Target, a thioredoxin-like fold domain-containing protein from Chloroflexota: MLPLRVYVSATCTVCKYTYELIERLRTIRPDYPVEVIDLDQDSSKRPAFVFGTPTYVVGETVIALGNPELSTLLAWLDHIARVSI

Starting antibody Fv: VH: DVQLQESGPSLVKPSQTLSLTCSVTGDSDTYSSWSWIRKFPGNRLEYMGYVNYSGKTRYNPSLKSRISITRDTSKNQYYLDLNSVTTEDTATYYCANNPTGYWGQGTLVTVSA VL: DIVLTQSPATLSVTPGNSVSLSCRASQSVFMYLHWYQQKSHESPRLLIKFASSRESGIPSRFSGSGSGTDFTLSINSVETEDFGMYFCQQRSSFPYTFGGGTKLEIK

Co-folded model of the target and the binder:
Amino acid sequence: MLPLRVYVSATCTVCKYTYELIERLRTIRPDYPVEVIDLDQDSSKRPAFVFGTPTYVVGETVIALGNPELSTLLAWLDHIARVSI
Amino acid sequence: DVQLQESGPSLVKPSQTLSLTCSVTGDSDTYSSWSWIRKFPGNRLEYMGYVNYSGKTRYNPSLKSRISITRDTSKNQYYLDLNSVTTEDTATYYCANNPTGYWGQGTLVTVSA
Amino acid sequence: DIVLTQSPATLSVTPGNSVSLSCRASQSVFMYLHWYQQKSHESPRLLIKFASSRESGIPSRFSGSGSGTDFTLSINSVETEDFGMYFCQQRSSFPYTFGGGTKLEIK
């Protein structure tokens, strides 16, 4: 499975809710790899297609700008798990 | 709001299985998980494990050979089984909801011959 | 396992004064640090989640700060109802772990 990468920064006022979503996701789907990337700690990791935070990415596909509903995020991960090896 | 209450025996003999029930009332998030936590004499807390909404479990490695967490969703009840107990398992046992952070009132279980 | 070290073990304060409680993690827990209060004969009550987010219904005199390894719970103008035990919990890495607690007592 391609990991879910979530890009965050210190200037992102809503990223507190991002951490809550990630904690819930890790509890619900402990088998799905999730990677949090803090752009203030390592700006060299910013892909060209990430211009804001939070940004939720699988592979090179942006699946959310801002914080999605938990149900929407889970539906995306369920879909990705079905179509991947 | 979610309310949780632990129930079960207050005294268990060494080598037996400790079995507790968490009864849940009120509205809970569909994606909730249900945890067991225990507090030893001297105020040390230990996170024992959880079961999530899909039935998947995770157990503290210190307990994984002895612990089982199960559920009955039709009764809204969550169960803890702890096998082969010793006096070191004497503690107050709590169930808790994630994400609300609500805990039950706790139940003291003493393991004594 | 991630060890959380709370200090001081006991904190004596006169009501009306302010206090700070420390929680230090053996490795980074990022923002996944939560604070609980437990009064005598009560169940634990979540005060602060994700280091600094105060739970609904928690008085504004409670605040949390920090990230990574060093965290602080501050209580401005302590009231008599605030006395009891305070625990930090990390939920960054399983198994989740708790600190040893700080007892807040009347001076």
């Amino acid at each position: 499975m391609l990991p879910l990468r979530v890009y965050v920064s210190a200037t992102c006022t809503v990223c507190k809710y991002t951490y809550e979503l990630i904690e819930r996701l890790r509890t619900i789907r402990p088998d799905y790899p999730v990677e949090v990337i803090d752009l203030d700690q390592d700006s060299s990791k910013r892909p060209a297609f990430v211009f804001g935070t939070p940004t939720y990415v699988v592979g090179e596909t942006v699946i959310a700008l801002g914080n999605p509903e938990l149900s929407t995020l889970l539906a995306w991960l369920d879909h990705i798990a079905r179509v991947s090896i | 709001d979610v309310q949780l209450q632990e129930s079960g025996p207050s005294l268990v003999k060494p080598s037996q299985t400790l079995s507790l029930t968490c009864s849940v009332t009120g509205d809970s998030d569909t994606y909730s998980s249900w945890s067991w936590i225990r507090k030893f004499p001297g105020n040390r807390l230990e996170y024992m494990g959880y079961v999530n909404y899909s039935g998947k479990t995770r157990y503290n490695p210190s307990l994984k050979s002895r612990i089982s967490i199960t559920r009955d969703t039709s009764k809204n009840q969550y169960y803890l089984d702890l096998n082969s107990v010793t006096t070191e398992d004497t503690a107050t046992y709590y169930c808790a909801n994630n994400p609300t952070g609500y805990w039950g009132q706790g139940t003291l279980v003493t393991v004594s011959a | 396992d991630i060890v959380l070290t709370q200090s001081p073990a006991t904190l004596s304060v006169t009501p009306g004064n302010s206090v700070s409680l420390s929680c230090r993690a053996s490795q980074s827990v990022f923002m996944y640090l939560h604070w609980y209060q437990q009064k005598s004969h009560e169940s634990p009550r979540l005060l602060i989640k994700f280091a600094s987010s105060r739970e609904s219904g928690i008085p504004s005199r409670f605040s949390g700060s920090g990230s990574g390894t060093d965290f602080t719970l501050s209580i401005n103008s302590v009231e008599t109802e605030d006395f009891g035990m305070y625990f930090c919990q990390q939920r960054s890495s399983f198994p989740y772990t708790f600190g040893g607690g700080t007892k807040l007592e009347i001076k």

The site centres on a helical stretch of the target from Lys16 to Ile28 and takes in the loop after it, along with helical Leu70, Ser71 and Leu74. The antibody's light chain (LC) faces Tyr19, Glu20 and Glu23, while its heavy chain (HC) covers Arg24, Thr27, Ile28 and the loop. Antibody residues are labelled HC or LC and numbered sequentially along each chain; unlabelled residues are the target's.

Every structure and outcome here is a computer prediction, not a measurement. Each trial is compared with the working design, the best so far.

## Trial 1: LC 50

What does LC Phe50→Arg do in CDR-L2?

Prediction: The modelled interface deteriorates sharply. LC Phe50 rests against Tyr19, Glu20 and Glu23, and with arginine the model cannot place the antibody reliably. A positive charge looks suited to the glutamates, but the ring's flat packing surface probably matters more.

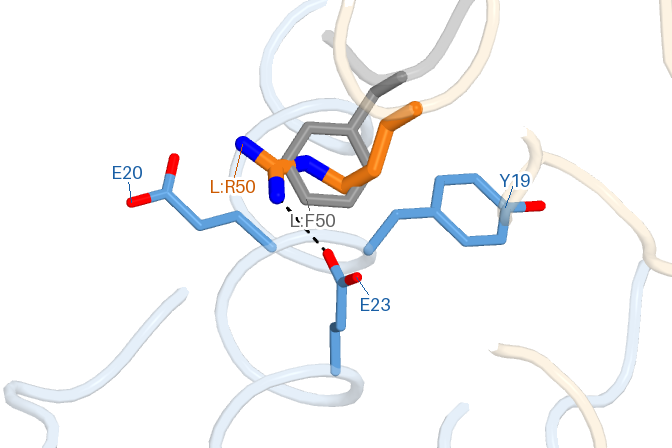
LC Phe50→Arg near Tyr19, Glu20 and Glu23, with the old side chain gray, the new one orange and target residues blue. Throughout, dashed lines are the polar contacts of just the one model drawn; the text counts only contacts that most of the models share.

## Trial 2: LC 32

What follows when LC Tyr32→Phe removes a hydroxyl from CDR-L1?

Prediction: The variant is predicted to bind far better. The tyrosine packs against Tyr19 and Glu23; phenylalanine keeps these and also reaches Ile22 and the strand residue Val36. Nearby, LC Phe30 now meets Val36, and LC Ser92 gains a backbone hydrogen bond with Arg26. Without its polar tip, the ring apparently settles more easily among nonpolar side chains. LC Phe32 enters the working design.

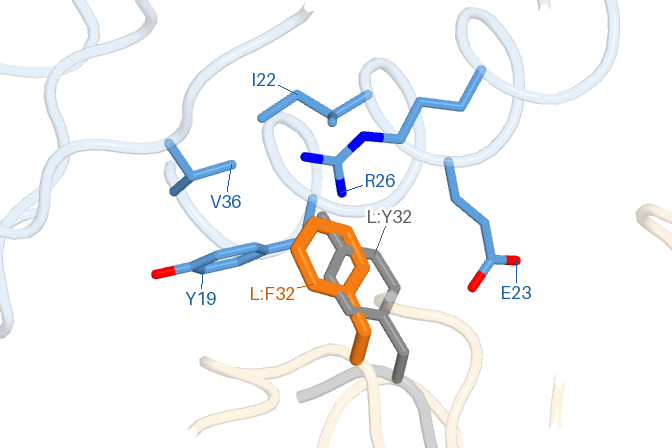
LC Tyr32→Phe with Tyr19, Ile22, Glu23, Arg26 and Val36.

## Trial 3: HC 52

How does HC Asn52→Lys fare in CDR-H2?

Prediction: It is predicted to impair binding severely. The asparagine hydrogen-bonds to the backbone of Thr27 and Ile28 at the helix's end, whereas the lysine variant has no dependable pose. A short amide suits exposed backbone groups, and lysine is probably too long to take its place.

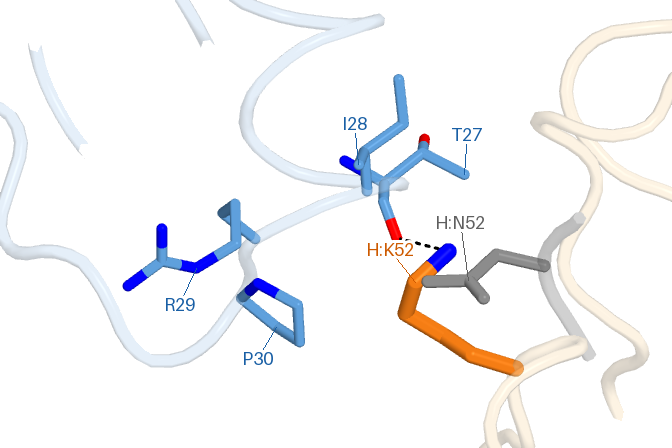
HC Asn52→Lys beside Thr27, Ile28, Arg29 and Pro30.

## Trial 4: LC 92

What is the effect of LC Ser92→Ala in CDR-L3?

Prediction: The modelled interface scarcely changes. Serine has a backbone hydrogen bond with Arg26, while alanine only grazes that residue, so the bond seems to contribute little. The working design keeps serine.

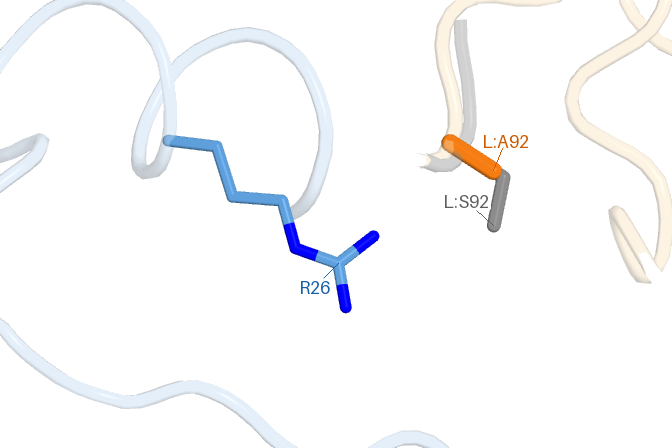
LC Ser92→Ala next to Arg26.

## Trial 5: LC 34

What comes of a larger ring in CDR-L1, with LC His34→Trp?

Prediction: Predicted binding weakens greatly. Histidine hydrogen-bonds to Glu23; tryptophan merely presses against it, and LC Arg91 loses its own packing there. The bulkier ring likely crowds the glutamate's surroundings while depriving it of a polar partner.

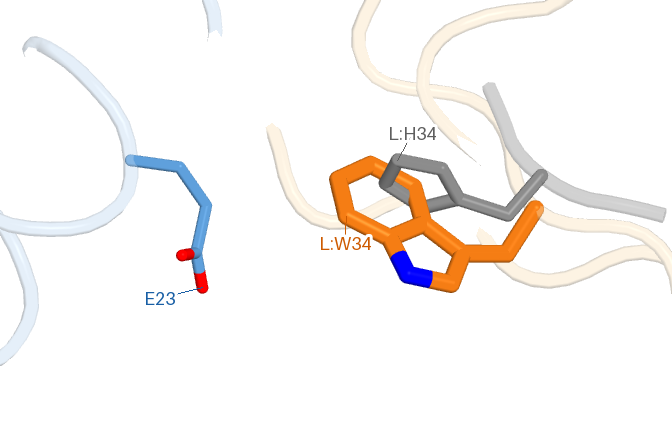
LC His34→Trp beside Glu23.

## Trial 6: LC 32

How does the interface respond to the amide of LC Phe32→Gln?

Prediction: The antibody is predicted to bind much worse. Phenylalanine lies against Tyr19, Ile22, Glu23 and Val36, and glutamine leaves the model unsure how the proteins meet. A flexible polar side chain is presumably a poor match for this largely nonpolar patch.

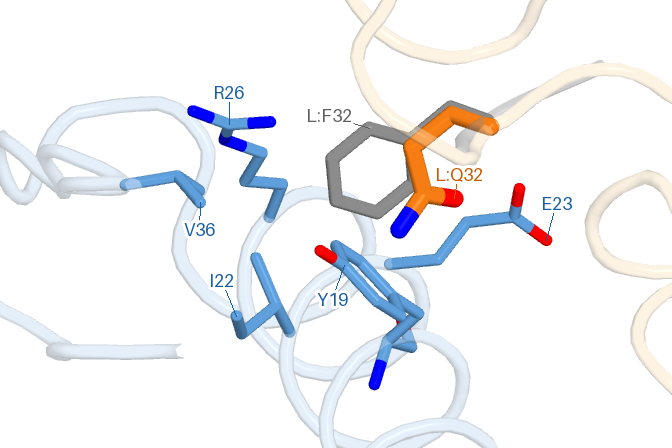
LC Phe32→Gln, laid onto the earlier design's pose, with Tyr19, Ile22, Glu23, Arg26 and Val36.

## Trial 7: LC 91

What happens when LC Arg91→Asn puts a short, neutral residue in CDR-L3?

Prediction: The substitution is predicted to weaken binding. Arginine packs against Glu23 and forms a salt bridge with it. Asparagine still packs there, but offers a hydrogen bond in place of the bridge, and both LC Phe32 and LC His34 lose contact with Glu23. A long, positive side chain appears to hold this cluster together.

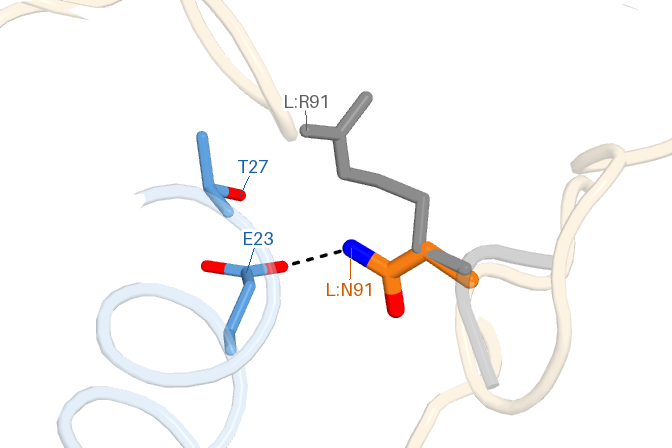
LC Arg91→Asn with Glu23 and Thr27.

## Trial 8: LC 92

Where does LC Ser92→Asn take the design?

Prediction: The modelled interface improves. Serine's backbone hydrogen bond with Arg26 gives way to a hydrogen bond from asparagine to the same residue. An amide oxygen is a natural acceptor for arginine, which may give it an advantage over serine and alanine. LC Asn92 joins LC Phe32 in the working design.

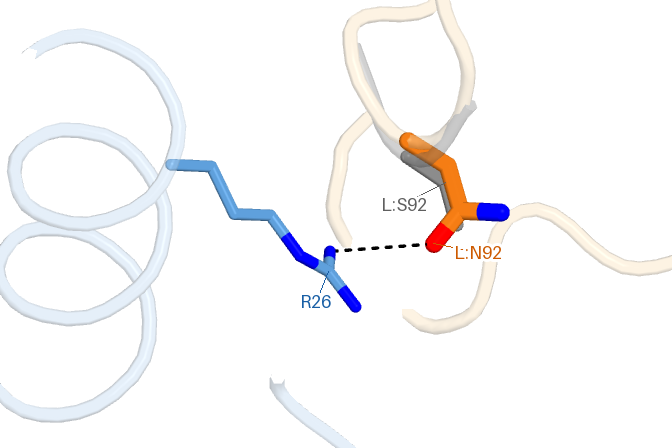
LC Ser92→Asn next to Arg26.

## Trial 9: LC 91

What about exchanging one positive side chain for another, LC Arg91→Lys?

Prediction: Predicted binding holds about level. Lysine reproduces both the packing and the salt bridge with Glu23. Set beside the asparagine result, this suggests that charge and reach matter more than arginine's particular shape. Arginine stays.

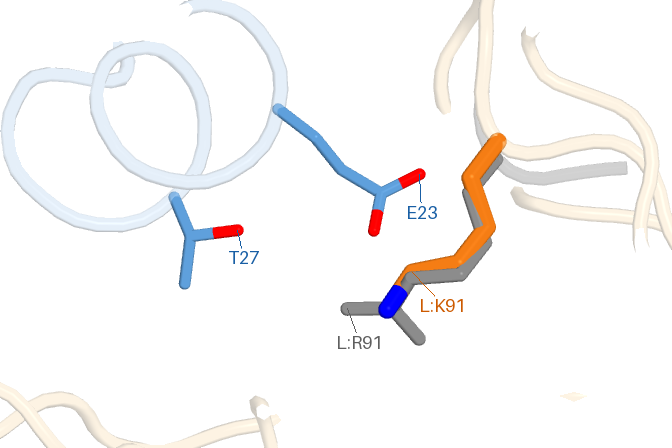
LC Arg91→Lys with Glu23 and Thr27.

## Trial 10: HC 31

Does HC Tyr31→Trp, in CDR-H1, make a difference?

Prediction: The variant is predicted to bind about as well. Both rings lie against Ile28, Leu70, Ser71 and Leu74. The patch seems to have room for the larger ring without rewarding it, and tyrosine is retained.

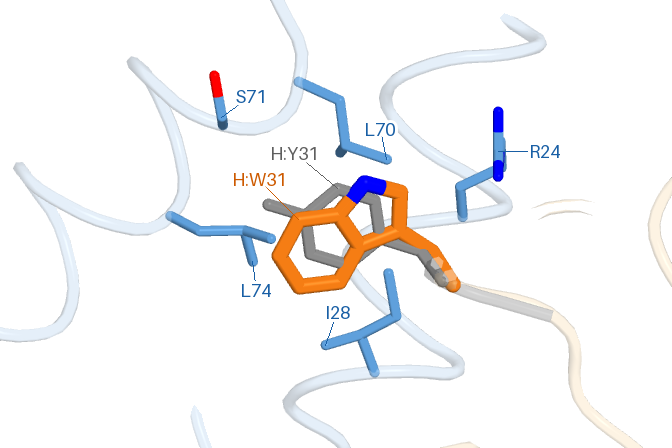
HC Tyr31→Trp with Arg24, Ile28, Leu70, Ser71 and Leu74.

## Trial 11: HC 29

What results when HC Asp29→Asn removes a charge from CDR-H1?

Prediction: The modelled interface is essentially unchanged. The salt bridge to Arg24 becomes a hydrogen bond. A neutral polar partner apparently suffices here, unlike the asparagine tried at LC 91. Aspartate remains in the working design.

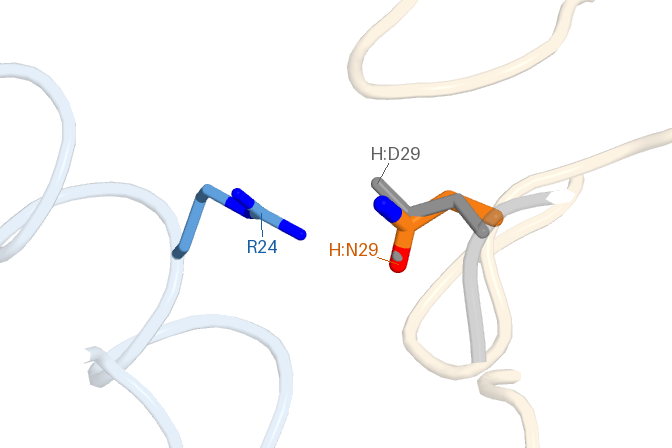
HC Asp29→Asn facing Arg24.

## Trial 12: LC 50

How does LC Phe50→Lys perform beside the target's glutamates?

Prediction: It is predicted to weaken binding drastically. Lysine still touches Tyr19, Glu20 and Glu23, and even adds a salt bridge to Glu23, so the contacts alone do not explain the drop. Together with the arginine result, it suggests that a flexible, charged chain cannot replace a broad, rigid ring here.

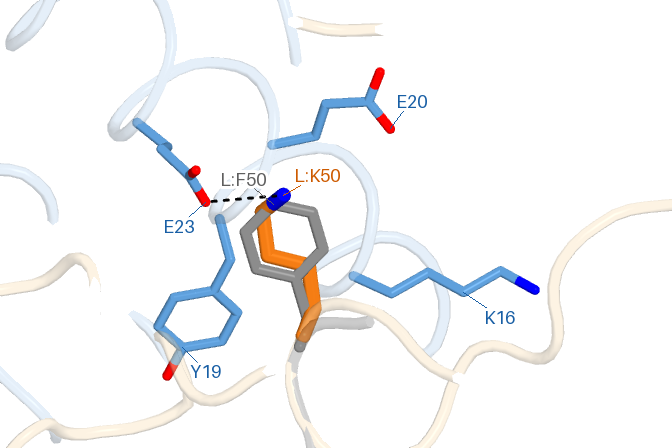
LC Phe50→Lys near Lys16, Tyr19, Glu20 and Glu23.

## Trial 13: LC 30

What does LC Phe30→Gln bring about in CDR-L1?

Prediction: This substitution is predicted to improve binding. Phenylalanine leans on Val36, whereas glutamine hydrogen-bonds to its backbone. An exposed strand offers backbone groups that an amide can pair with, which plausibly explains the gain. It comes even though LC Asn92 loses its hydrogen bond to Arg26. The working design now carries LC Gln30, LC Phe32 and LC Asn92.

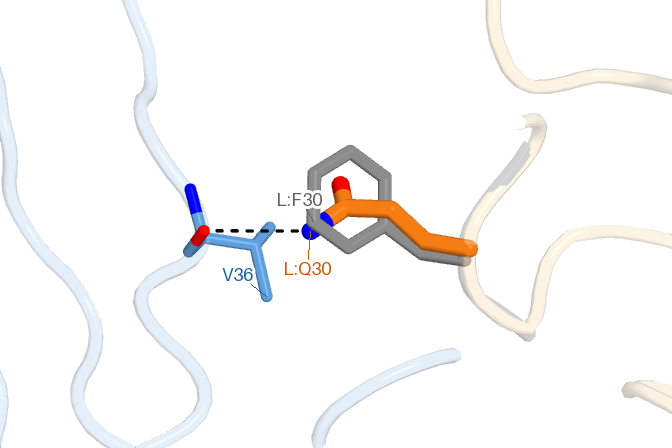
LC Phe30→Gln beside Val36.

## Trial 14: LC 32

What does a smaller nonpolar residue do, in LC Phe32→Val?

Prediction: The modelled interface deteriorates heavily. Valine keeps contact with Tyr19 but no longer reaches Ile22, Glu23 or Val36. Taken with tyrosine and glutamine, this implies that the position needs both the size of a ring and a nonpolar tip.

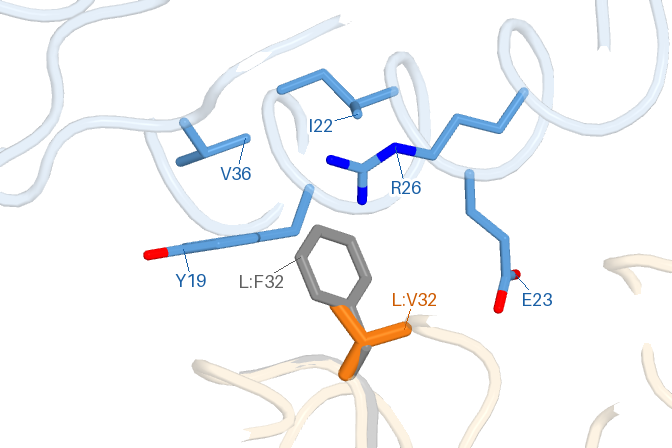
LC Phe32→Val with Tyr19, Ile22, Glu23, Arg26 and Val36.

## Trial 15: HC 99

What is the outcome of HC Pro99→Glu in CDR-H3?

Prediction: Little changes in predicted binding. Glutamate rests against Arg24 as proline does, without forming a salt bridge. Opposite charges evidently need not pair just because they are neighbours. Proline is kept.

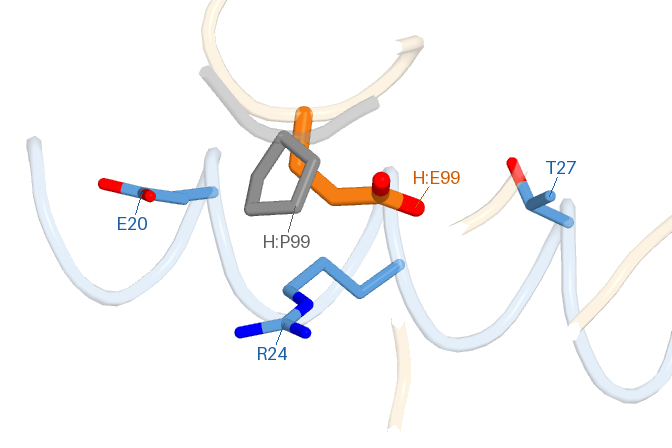
HC Pro99→Glu with Glu20, Arg24 and Thr27.

## Trial 16: HC 98

And if HC Asn98→Gly removes a side chain from CDR-H3?

Prediction: The modelled interface stays much the same. Asparagine only brushes Glu23 and Arg24, and glycine makes no lasting contact, so there is probably little to lose. The substitution is not adopted.

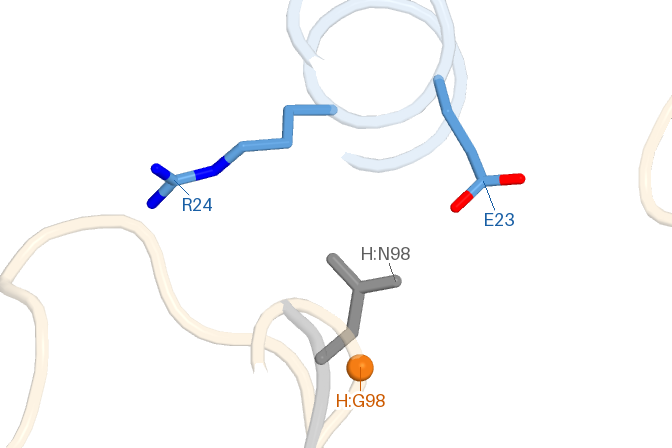
HC Asn98→Gly near Glu23 and Arg24.

## Trial 17: HC 100

How does HC Thr100→Ser play out in the same loop?

Prediction: Binding is predicted to be neither appreciably stronger nor weaker. Neither residue touches the target consistently, and losing a methyl group seems not to disturb those that do. Threonine stays.

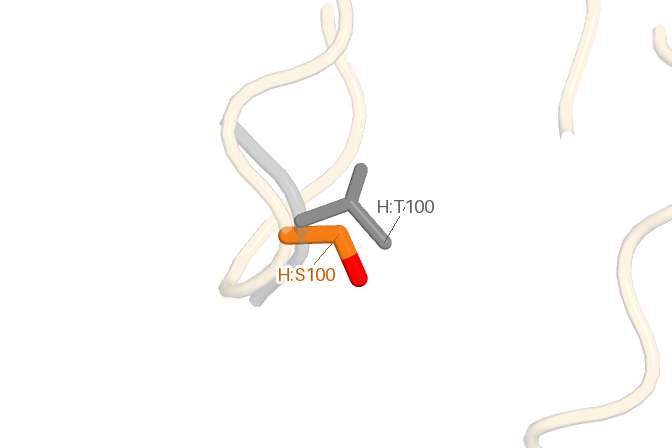
HC Thr100→Ser, with no target residue close enough to be drawn.

## Trial 18: HC 31

What happens when HC Tyr31→Lys swaps a ring for a charged chain?

Prediction: The variant is predicted to bind comparably. Lysine loses contact with Ser71 but still packs against Ile28, Leu70 and Leu74, presumably through its hydrocarbon stem. As with tryptophan, covering these nonpolar residues seems to be enough. Tyrosine remains.

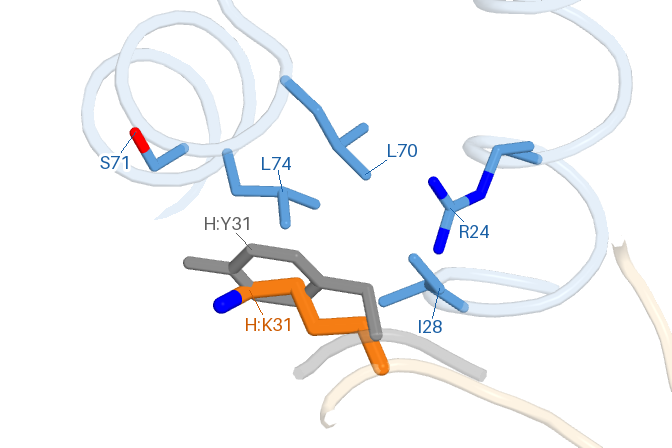
HC Tyr31→Lys with Arg24, Ile28, Leu70, Ser71 and Leu74.

## The resulting design

The best design overall comes from trial 13 and carries LC Phe30→Gln/Tyr32→Phe/Ser92→Asn. It is predicted to bind far better than the starting antibody, and its interface is modelled with confidence.

Final sequence: VH: DVQLQESGPSLVKPSQTLSLTCSVTGDSDTYSSWSWIRKFPGNRLEYMGYVNYSGKTRYNPSLKSRISITRDTSKNQYYLDLNSVTTEDTATYYCANNPTGYWGQGTLVTVSA VL: DIVLTQSPATLSVTPGNSVSLSCRASQSVQMFLHWYQQKSHESPRLLIKFASSRESGIPSRFSGSGSGTDFTLSINSVETEDFGMYFCQQRNSFPYTFGGGTKLEIK

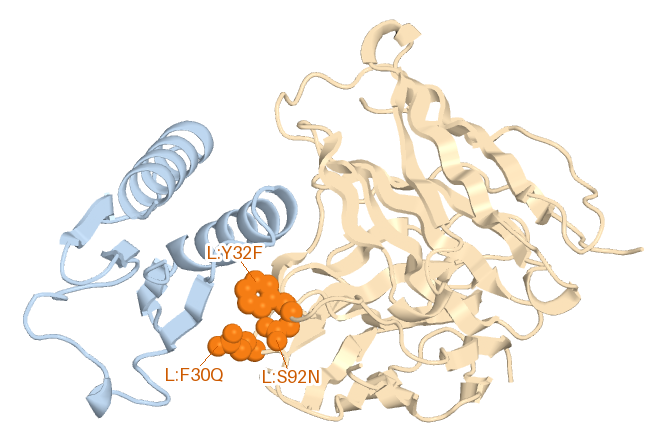
The whole final complex, with the target pale blue, the antibody pale orange and the side chains that differ from the start as orange spheres.

## What this target wants

The predictions favor phenylalanine at LC 32, spanning Tyr19, Ile22, Glu23 and Val36, and at LC 50, against Tyr19, Glu20 and Glu23. For Glu23 they also favor a compact hydrogen-bonding partner, LC His34, and a long positive residue, arginine or lysine, at LC 91.

Amides are favored where target backbone is exposed: HC Asn52 at Thr27 and Ile28, and LC Gln30 at Val36. Asparagine at LC 92 helps when introduced, though its bond to Arg26 is absent from the final model, leaving its continuing value uncertain.

The heavy chain is more permissive at HC 29, HC 31 and HC 98 to 100, where the substitutions tried barely move the predictions. The modelled interface also includes HC Tyr50, HC Tyr53, HC Lys56, HC Arg58, LC Met31 and LC Lys49, whose preferences are untested.

The predictions argue against a polar or small residue at LC 32, tryptophan's bulk at LC 34, a short neutral residue at LC 91 and lysine at HC 52. They also disfavor trading the ring at LC 50 for a positive charge, however inviting the nearby glutamates look.